# Designing a minibinder against 1857_t:CDS:1

An arginine on one strand of the target lay within reach of a serine, an isoleucine and an aspartate of the starting binder, at a site where charged and hydrophobic side chains sat close together. The target was 1857_t:CDS:1 from Diversisporales, possibly a single domain of that protein, and the binder was a 63-residue minibinder with three helices. All structures and binding effects described here were computed, and none was measured.

Target sequence: MYFRYINEEHPGITIEQITGKATELEVESCENISSVKRKFQDKEGIEPENQRLIFKDKPLDDKKMLSEYNIKNGDTLHLVVRLRGGSN

Starting binder: SLSRSILEDMVDQVMANSKKFLTIMKKLRKIINKIMPKASESERARHLLMMQEIVEEKMAAQQ

Predicted complex (target, then binder):
Amino acid sequence: MYFRYINEEHPGITIEQITGKATELEVESCENISSVKRKFQDKEGIEPENQRLIFKDKPLDDKKMLSEYNIKNGDTLHLVVRLRGGSN
Amino acid sequence: SLSRSILEDMVDQVMANSKKFLTIMKKLRKIINKIMPKASESERARHLLMMQEIVEEKMAAQQ
Repeated sequence: MYFRYINEEHPGITIEQITGKATELEVESCENISSVKRKFQDKEGIEPENQRLIFKDKPLDDKKMLSEYNIKNGDTLHLVVRLRGGSN
Repeated sequence: SLSRSILEDMVDQVMANSKKFLTIMKKLRKIINKIMPKASESERARHLLMMQEIVEEKMAAQQ
């Protein structure tokens, strides 16, 4: 067996915070943006309401799917985090 | 194009870790070039100008 390690490469994207930190997420193309934000919350603890996801000039709508933006495996999304507590 | 609300959030994040105006603007320029690769130079420049105004407002408020 040639596997250096048993490693299952799953479909995924990179979320790059504008501060430079990169987080990889396992995602599906039919998954909507709100689901992606919840997965990021599970890893990084930032509430979805404070996450601003951007792909190639476009802010992403929570209700749309990754496929609607032509986001593919290996793509990088940019994240702007709202620092002012937006919940009231 | 990106909304003013998003640009303000970008400025807030950069200013959390940088105090000097020129350093802040250099970082914002790098960020906008990354985020808006398909935008024209003029569109990116308009966003940078708006962010510069936001930075100036926030720095004045800190005086």

The binder's helix 1 lay across that arginine, Arg52, and reached target Ile18 and the stretch from Val80 to Arg84. Helix 2 and the following loop met target Glu16, Ile18, Ile54, Asp57 and His78. Each candidate was made from, and compared with, the best design up to that point, called the reference.

## 1. I35R

The swap I35R, at the end of helix 2, probably gave a far worse binder. Binder Ile35 had rested against target Ile54 and His78, with a main-chain hydrogen bond to Asp57. With arginine, the binder could not be placed reliably. A long, charged side chain likely suited this partly hydrophobic spot poorly.

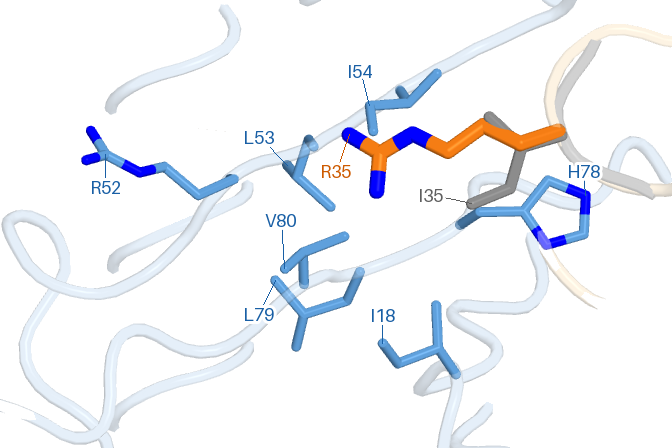
I35R laid onto the earlier design's pose near target Ile54, His78 and Val80, with the old side chain gray, the new one orange and target residues blue. The close-ups each come from a single predicted structure, whose polar contacts are dashed; the discussion ignores those that don't recur across predictions.

## 2. M36R

With M36R, predicted binding deteriorated sharply relative to the reference. Binder Met36, in the loop after helix 2, had leaned on target Asp57. An arginine might have been expected to pair with that aspartate, but no dependable complex emerged, and the old contact did not explain why.

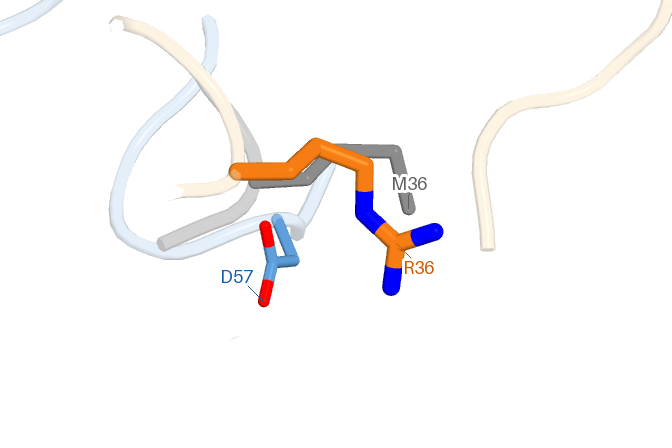
M36R beside target Asp57.

## 3. K34H

Once K34H was made, the binder was expected to grip the target more loosely than the reference did. On helix 2, Lys34 had formed a salt bridge with target Glu16 and touched His78. Histidine kept both partners but offered Glu16 only a hydrogen bond, and binder Leu2 lost contact with target Pro59. Histidine is mostly uncharged, so the missing charge pair was a plausible cause.

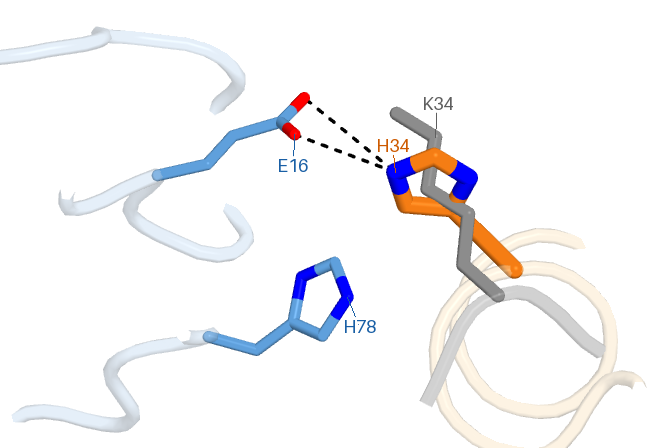
K34H with target Glu16 and His78.

## 4. M10Y

In terms of predicted binding, M10Y made the candidate far inferior to the reference. Met10, on helix 1, had fitted against target Ile18 and Val80, whereas the tyrosine version had no trustworthy placement. A rigid ring with a hydroxyl may have been too bulky or too polar for that hydrophobic space.

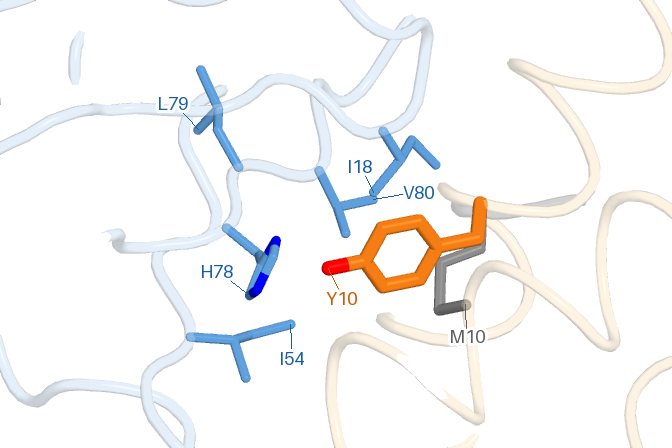
M10Y laid onto the earlier design's pose, near target Ile18, Ile54 and Val80.

## 5. D9Q and K38Y

When the binder underwent D9Q and K38Y, its complex was predicted to form much less readily. Asp9 on helix 1 had made a salt bridge with target Arg52 and touched Arg82, while the backbone of binder Lys38 had hydrogen-bonded to target Asp57. The new arrangement was uncertain. Removing a negative charge beside arginines was a likely cost, but the swaps were not tested separately.

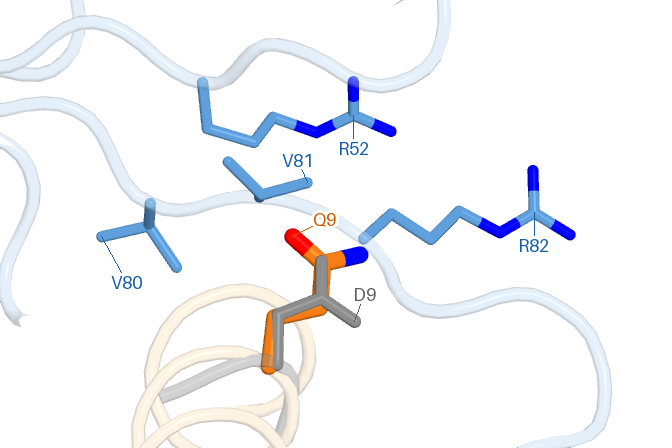
D9Q with target Arg52, Val80, Val81 and Arg82.

## 6. Q13L

Q13L, on helix 1, yielded a far worse binder in the prediction. Gln13 had touched target Ile18, Val81 and Leu83 and hydrogen-bonded to the Val81 backbone. Leucine kept those neighbours and added Val80, but could not make the bond; binder Leu2 also left target Pro59. Extra hydrophobic contact apparently did not replace a well-placed polar group.

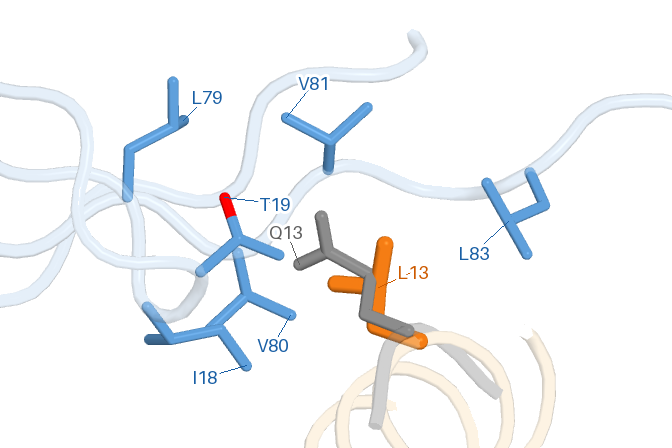
Q13L among target Ile18, Val80, Val81 and Leu83.

## 7. M10I

With M10I, computed binding improved over the reference. Binder Ile10 met target Ile18 and Val80, just as methionine had, so the contacts alone did not explain the gain. A compact, branched side chain may have filled the space with less flexibility to lose, and without the bulk of tyrosine. This candidate became the reference.

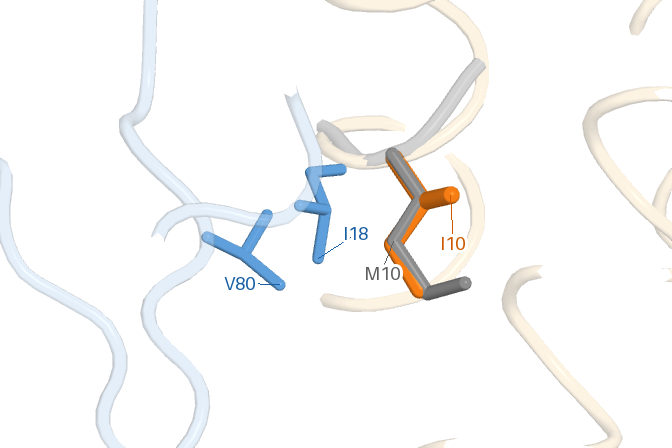
M10I against target Ile18 and Val80.

## 8. I6M

Once I6M was made, the binder was predicted to hold the target more tightly than the reference did. Ile6 on helix 1 had touched target Arg52 and Pro59; methionine kept these and reached Ile54 and Val80 as well. Binder Ser5 also gained a backbone hydrogen bond to target Arg52. The longer side chain seemed to cover more of the hydrophobic surface, and the swap was carried forward.

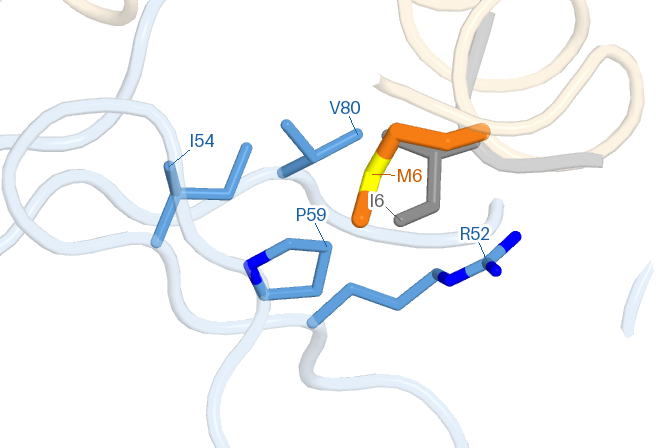
I6M with target Arg52, Ile54, Pro59 and Val80.

## 9. N17Q

For binding the target, N17Q left the candidate on par with the reference in the prediction. Asn17 on helix 1 had no lasting partner, and the longer glutamine only grazed target Thr19. So light a touch presumably added little, and the reference stayed unchanged.

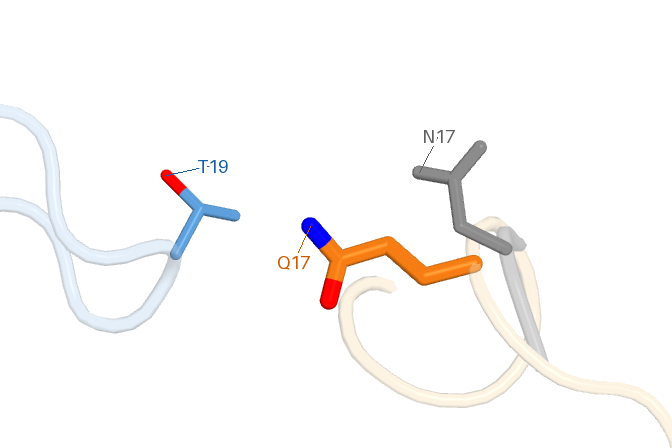
N17Q near target Thr19.

## 10. S5E

After S5E, the complex was expected to form far less readily. Ser5 on helix 1 had hydrogen-bonded to target Arg52, including through the backbone. Glutamate hardly met that arginine despite its opposite charge, and binder Asp9 lost a salt bridge it had been making with target Arg82. A short hydrogen-bonding side chain seemed to fit the geometry better than a long acidic one.

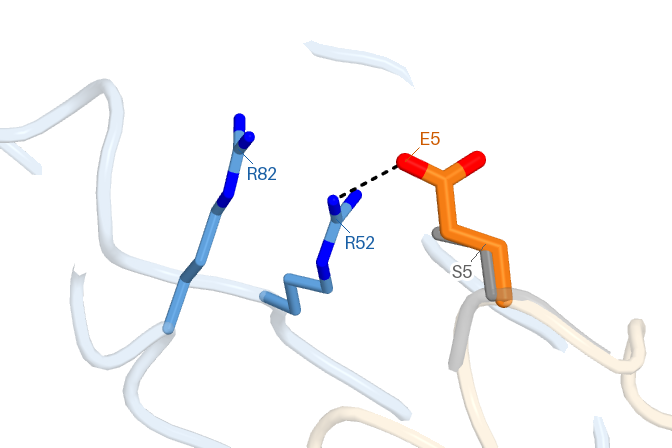
S5E with target Arg52 and Arg82.

## 11. M6L and N17Q

Together, M6L and N17Q probably made a better binder. Binder Leu6 retained target Arg52, Ile54 and Val80 while giving up Pro59, and binder Gln17 now settled against target Thr19. Since N17Q alone had been neutral, the gain presumably came from leucine or from the combination. Both swaps joined M10I in the new reference.

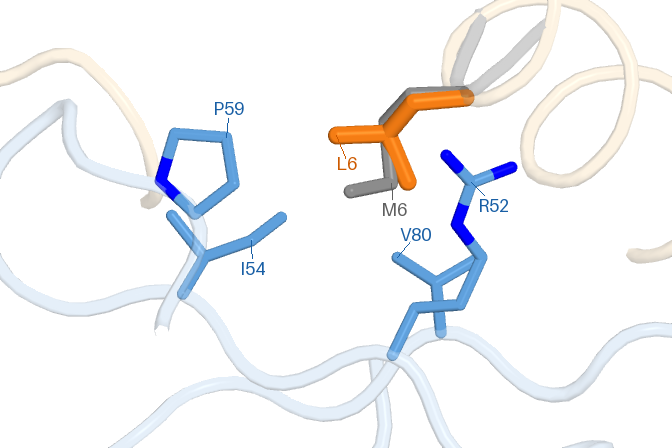
M6L with target Arg52, Ile54, Pro59 and Val80.

## 12. L6F and A39V

With L6F and A39V, modelled binding fell far below that of the reference. Binder Phe6 touched the same target residues as leucine. In the loop, Val39 rested on target Asp57 without the backbone hydrogen bond Ala39 had made. Binder Lys38 also lost its bond to Asp57 and came near the like charge of target Lys56. The visible damage lay in the loop, although the larger ring could have contributed.

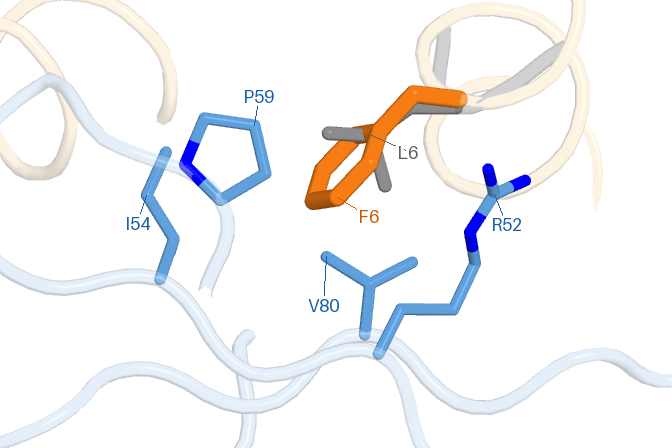
L6F with target Arg52, Ile54, Pro59 and Val80.

## 13. A16Q and I35A

Once A16Q and I35A were made, the predicted grip was much looser than the reference's, and no clear binding position remained. Ala16 on helix 1 had only brushed target Leu83, whereas binder Ile35 had sat against target Ile54 and His78. Trimming it to alanine may have left a gap, though neither swap was tried alone.

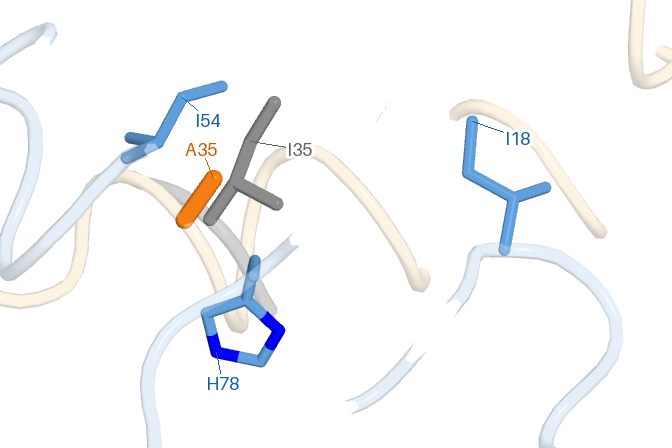
I35A near target Ile18, Ile54 and His78.

## 14. L6E and K38G

As modelled, L6E and K38G made the binder far inferior to the reference and left its placement unresolved. Glutamate put a charge where binder Leu6 had covered target Ile54 and Val80. Glycine removed the side chain of binder Lys38, which had lain against target Lys56 and Asp57, and may have loosened the loop. Either could have caused the loss.

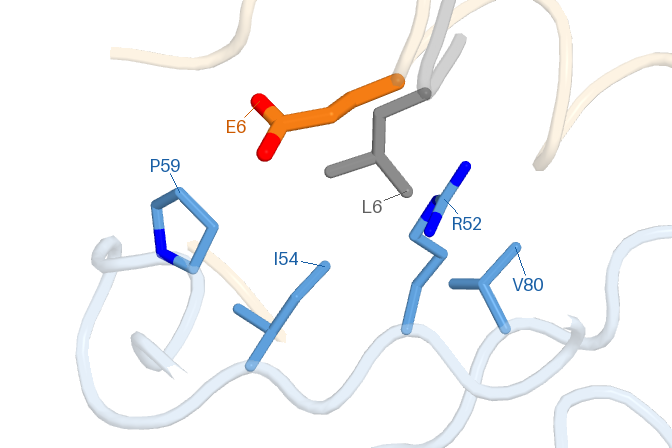
L6E with target Arg52, Ile54, Pro59 and Val80.

## 15. Q17S and M36Y

When the binder underwent Q17S and M36Y, its complex was computed to form much less readily. The short binder Ser17 no longer reached target Thr19. In the loop, Tyr36 pressed on target Asp57, which Met36 had only skimmed in this reference. The lost contact or the added bulk might have mattered, but neither clearly explained so large a drop.

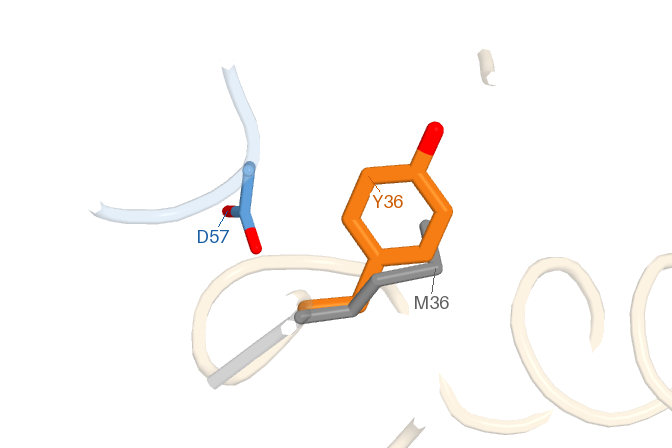
M36Y beside target Asp57.

## 16. I31K

I31K was predicted to give a far worse binder. Ile31 on helix 2 had joined binder Ile10 in covering target Ile18, and with lysine there was no convincing arrangement of the complex. Burying a charged amine against a hydrophobic side chain was probably too costly.

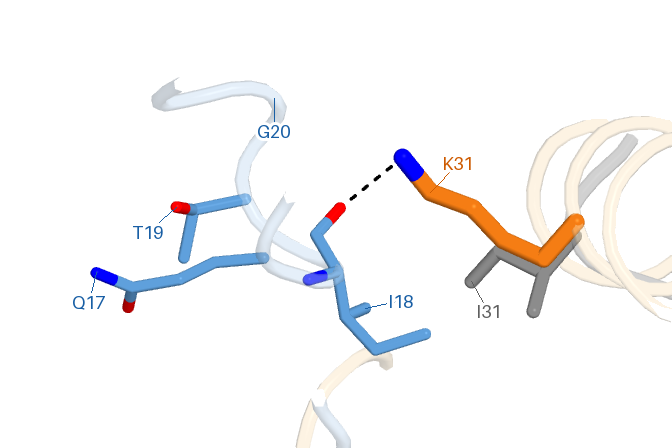
I31K near target Gln17, Ile18, Thr19 and Gly20.

## 17. S5E and L6I

With S5E and L6I, expected binding deteriorated relative to the reference. Binder Glu5 again lost serine's hydrogen bonds to target Arg52. Binder Ile6 touched target Arg52 and Pro59 but missed Ile54 and Val80, while binder Asp9 gained packing against Arg52. Both swaps thus gave up contacts. The drop was milder than with S5E alone, though the references differed.

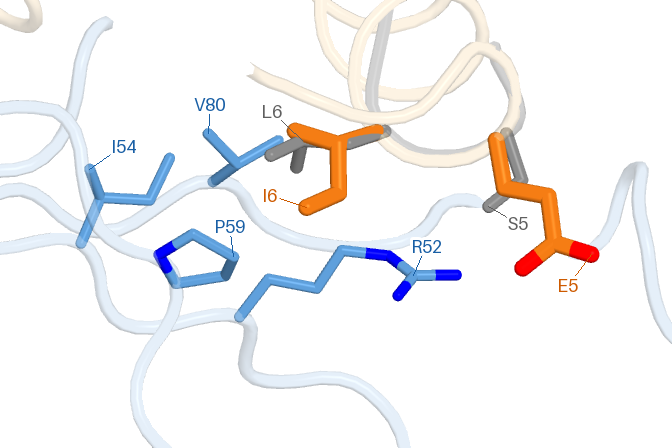
L6I and S5E with target Arg52, Ile54, Pro59 and Val80.

## 18. S5W and A39N

Once S5W and A39N were made, the binder was predicted to hold the target far more loosely than the reference did, with no reliable bound structure. Tryptophan may have crowded target Arg52, where binder Ser5 had hydrogen-bonded. Asparagine may have disturbed the backbone bond from binder Ala39 to target Asp57. Their effects could not be separated.

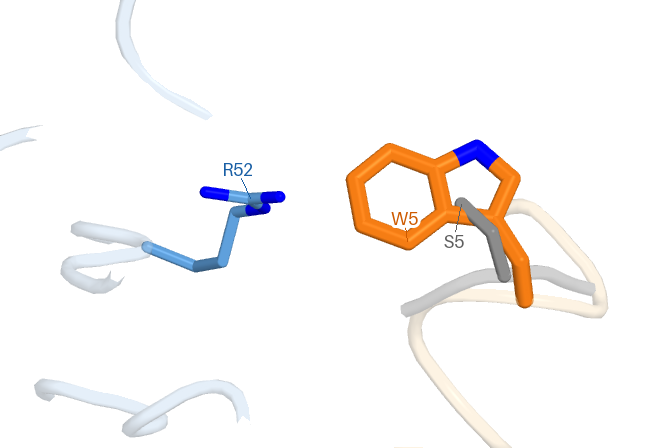
S5W beside target Arg52.

## The best design

The best design was candidate 11, which differed from the start by I6L, M10I and N17Q. It was predicted to bind far better than the starting binder, and its interface was modelled with confidence.

Final binder: SLSRSLLEDIVDQVMAQSKKFLTIMKKLRKIINKIMPKASESERARHLLMMQEIVEEKMAAQQ

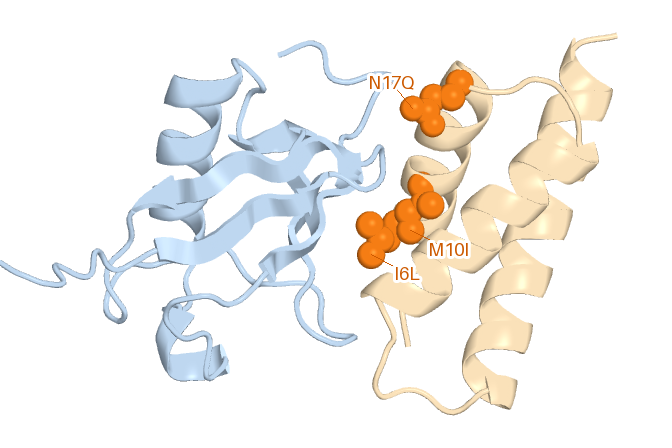
The whole final complex, with the target pale blue, the binder pale orange and the side chains that differ from the start as orange spheres.

## What this target wanted from a binder

The predictions favored medium-sized aliphatic side chains over the target's hydrophobic patch of Ile18, Ile54 and Val80. Binder position 6 did best with leucine or methionine, both of which reached Ile54 and Val80, and positions 10, 31 and 35 with isoleucine.

Around that patch, they favored precisely placed polar groups on the binder: Ser5 and Asp9 at target Arg52, Gln13 at the backbone of target Val81, and Lys34 at target Glu16. The backbone of binder residues 35, 38 and 39 held target Asp57, and every candidate that altered this stretch fared far worse, often with another swap alongside. Binder Gln17 reached target Thr19 but was neutral on its own, and the salt bridge from binder Asp12 to target Arg84 went untested.

The predictions argued against a positive charge at binder positions 31, 35 or 36, tyrosine at 10, glutamate at 5, and trading away the hydrogen bond at 13 or the salt bridge at 34. Paired swaps also cast doubt on aromatic rings at 5, 6, 36 and 38 and on an acid at 6. An opposite charge nearby on the target was not, by itself, a good reason to add a charge to the binder.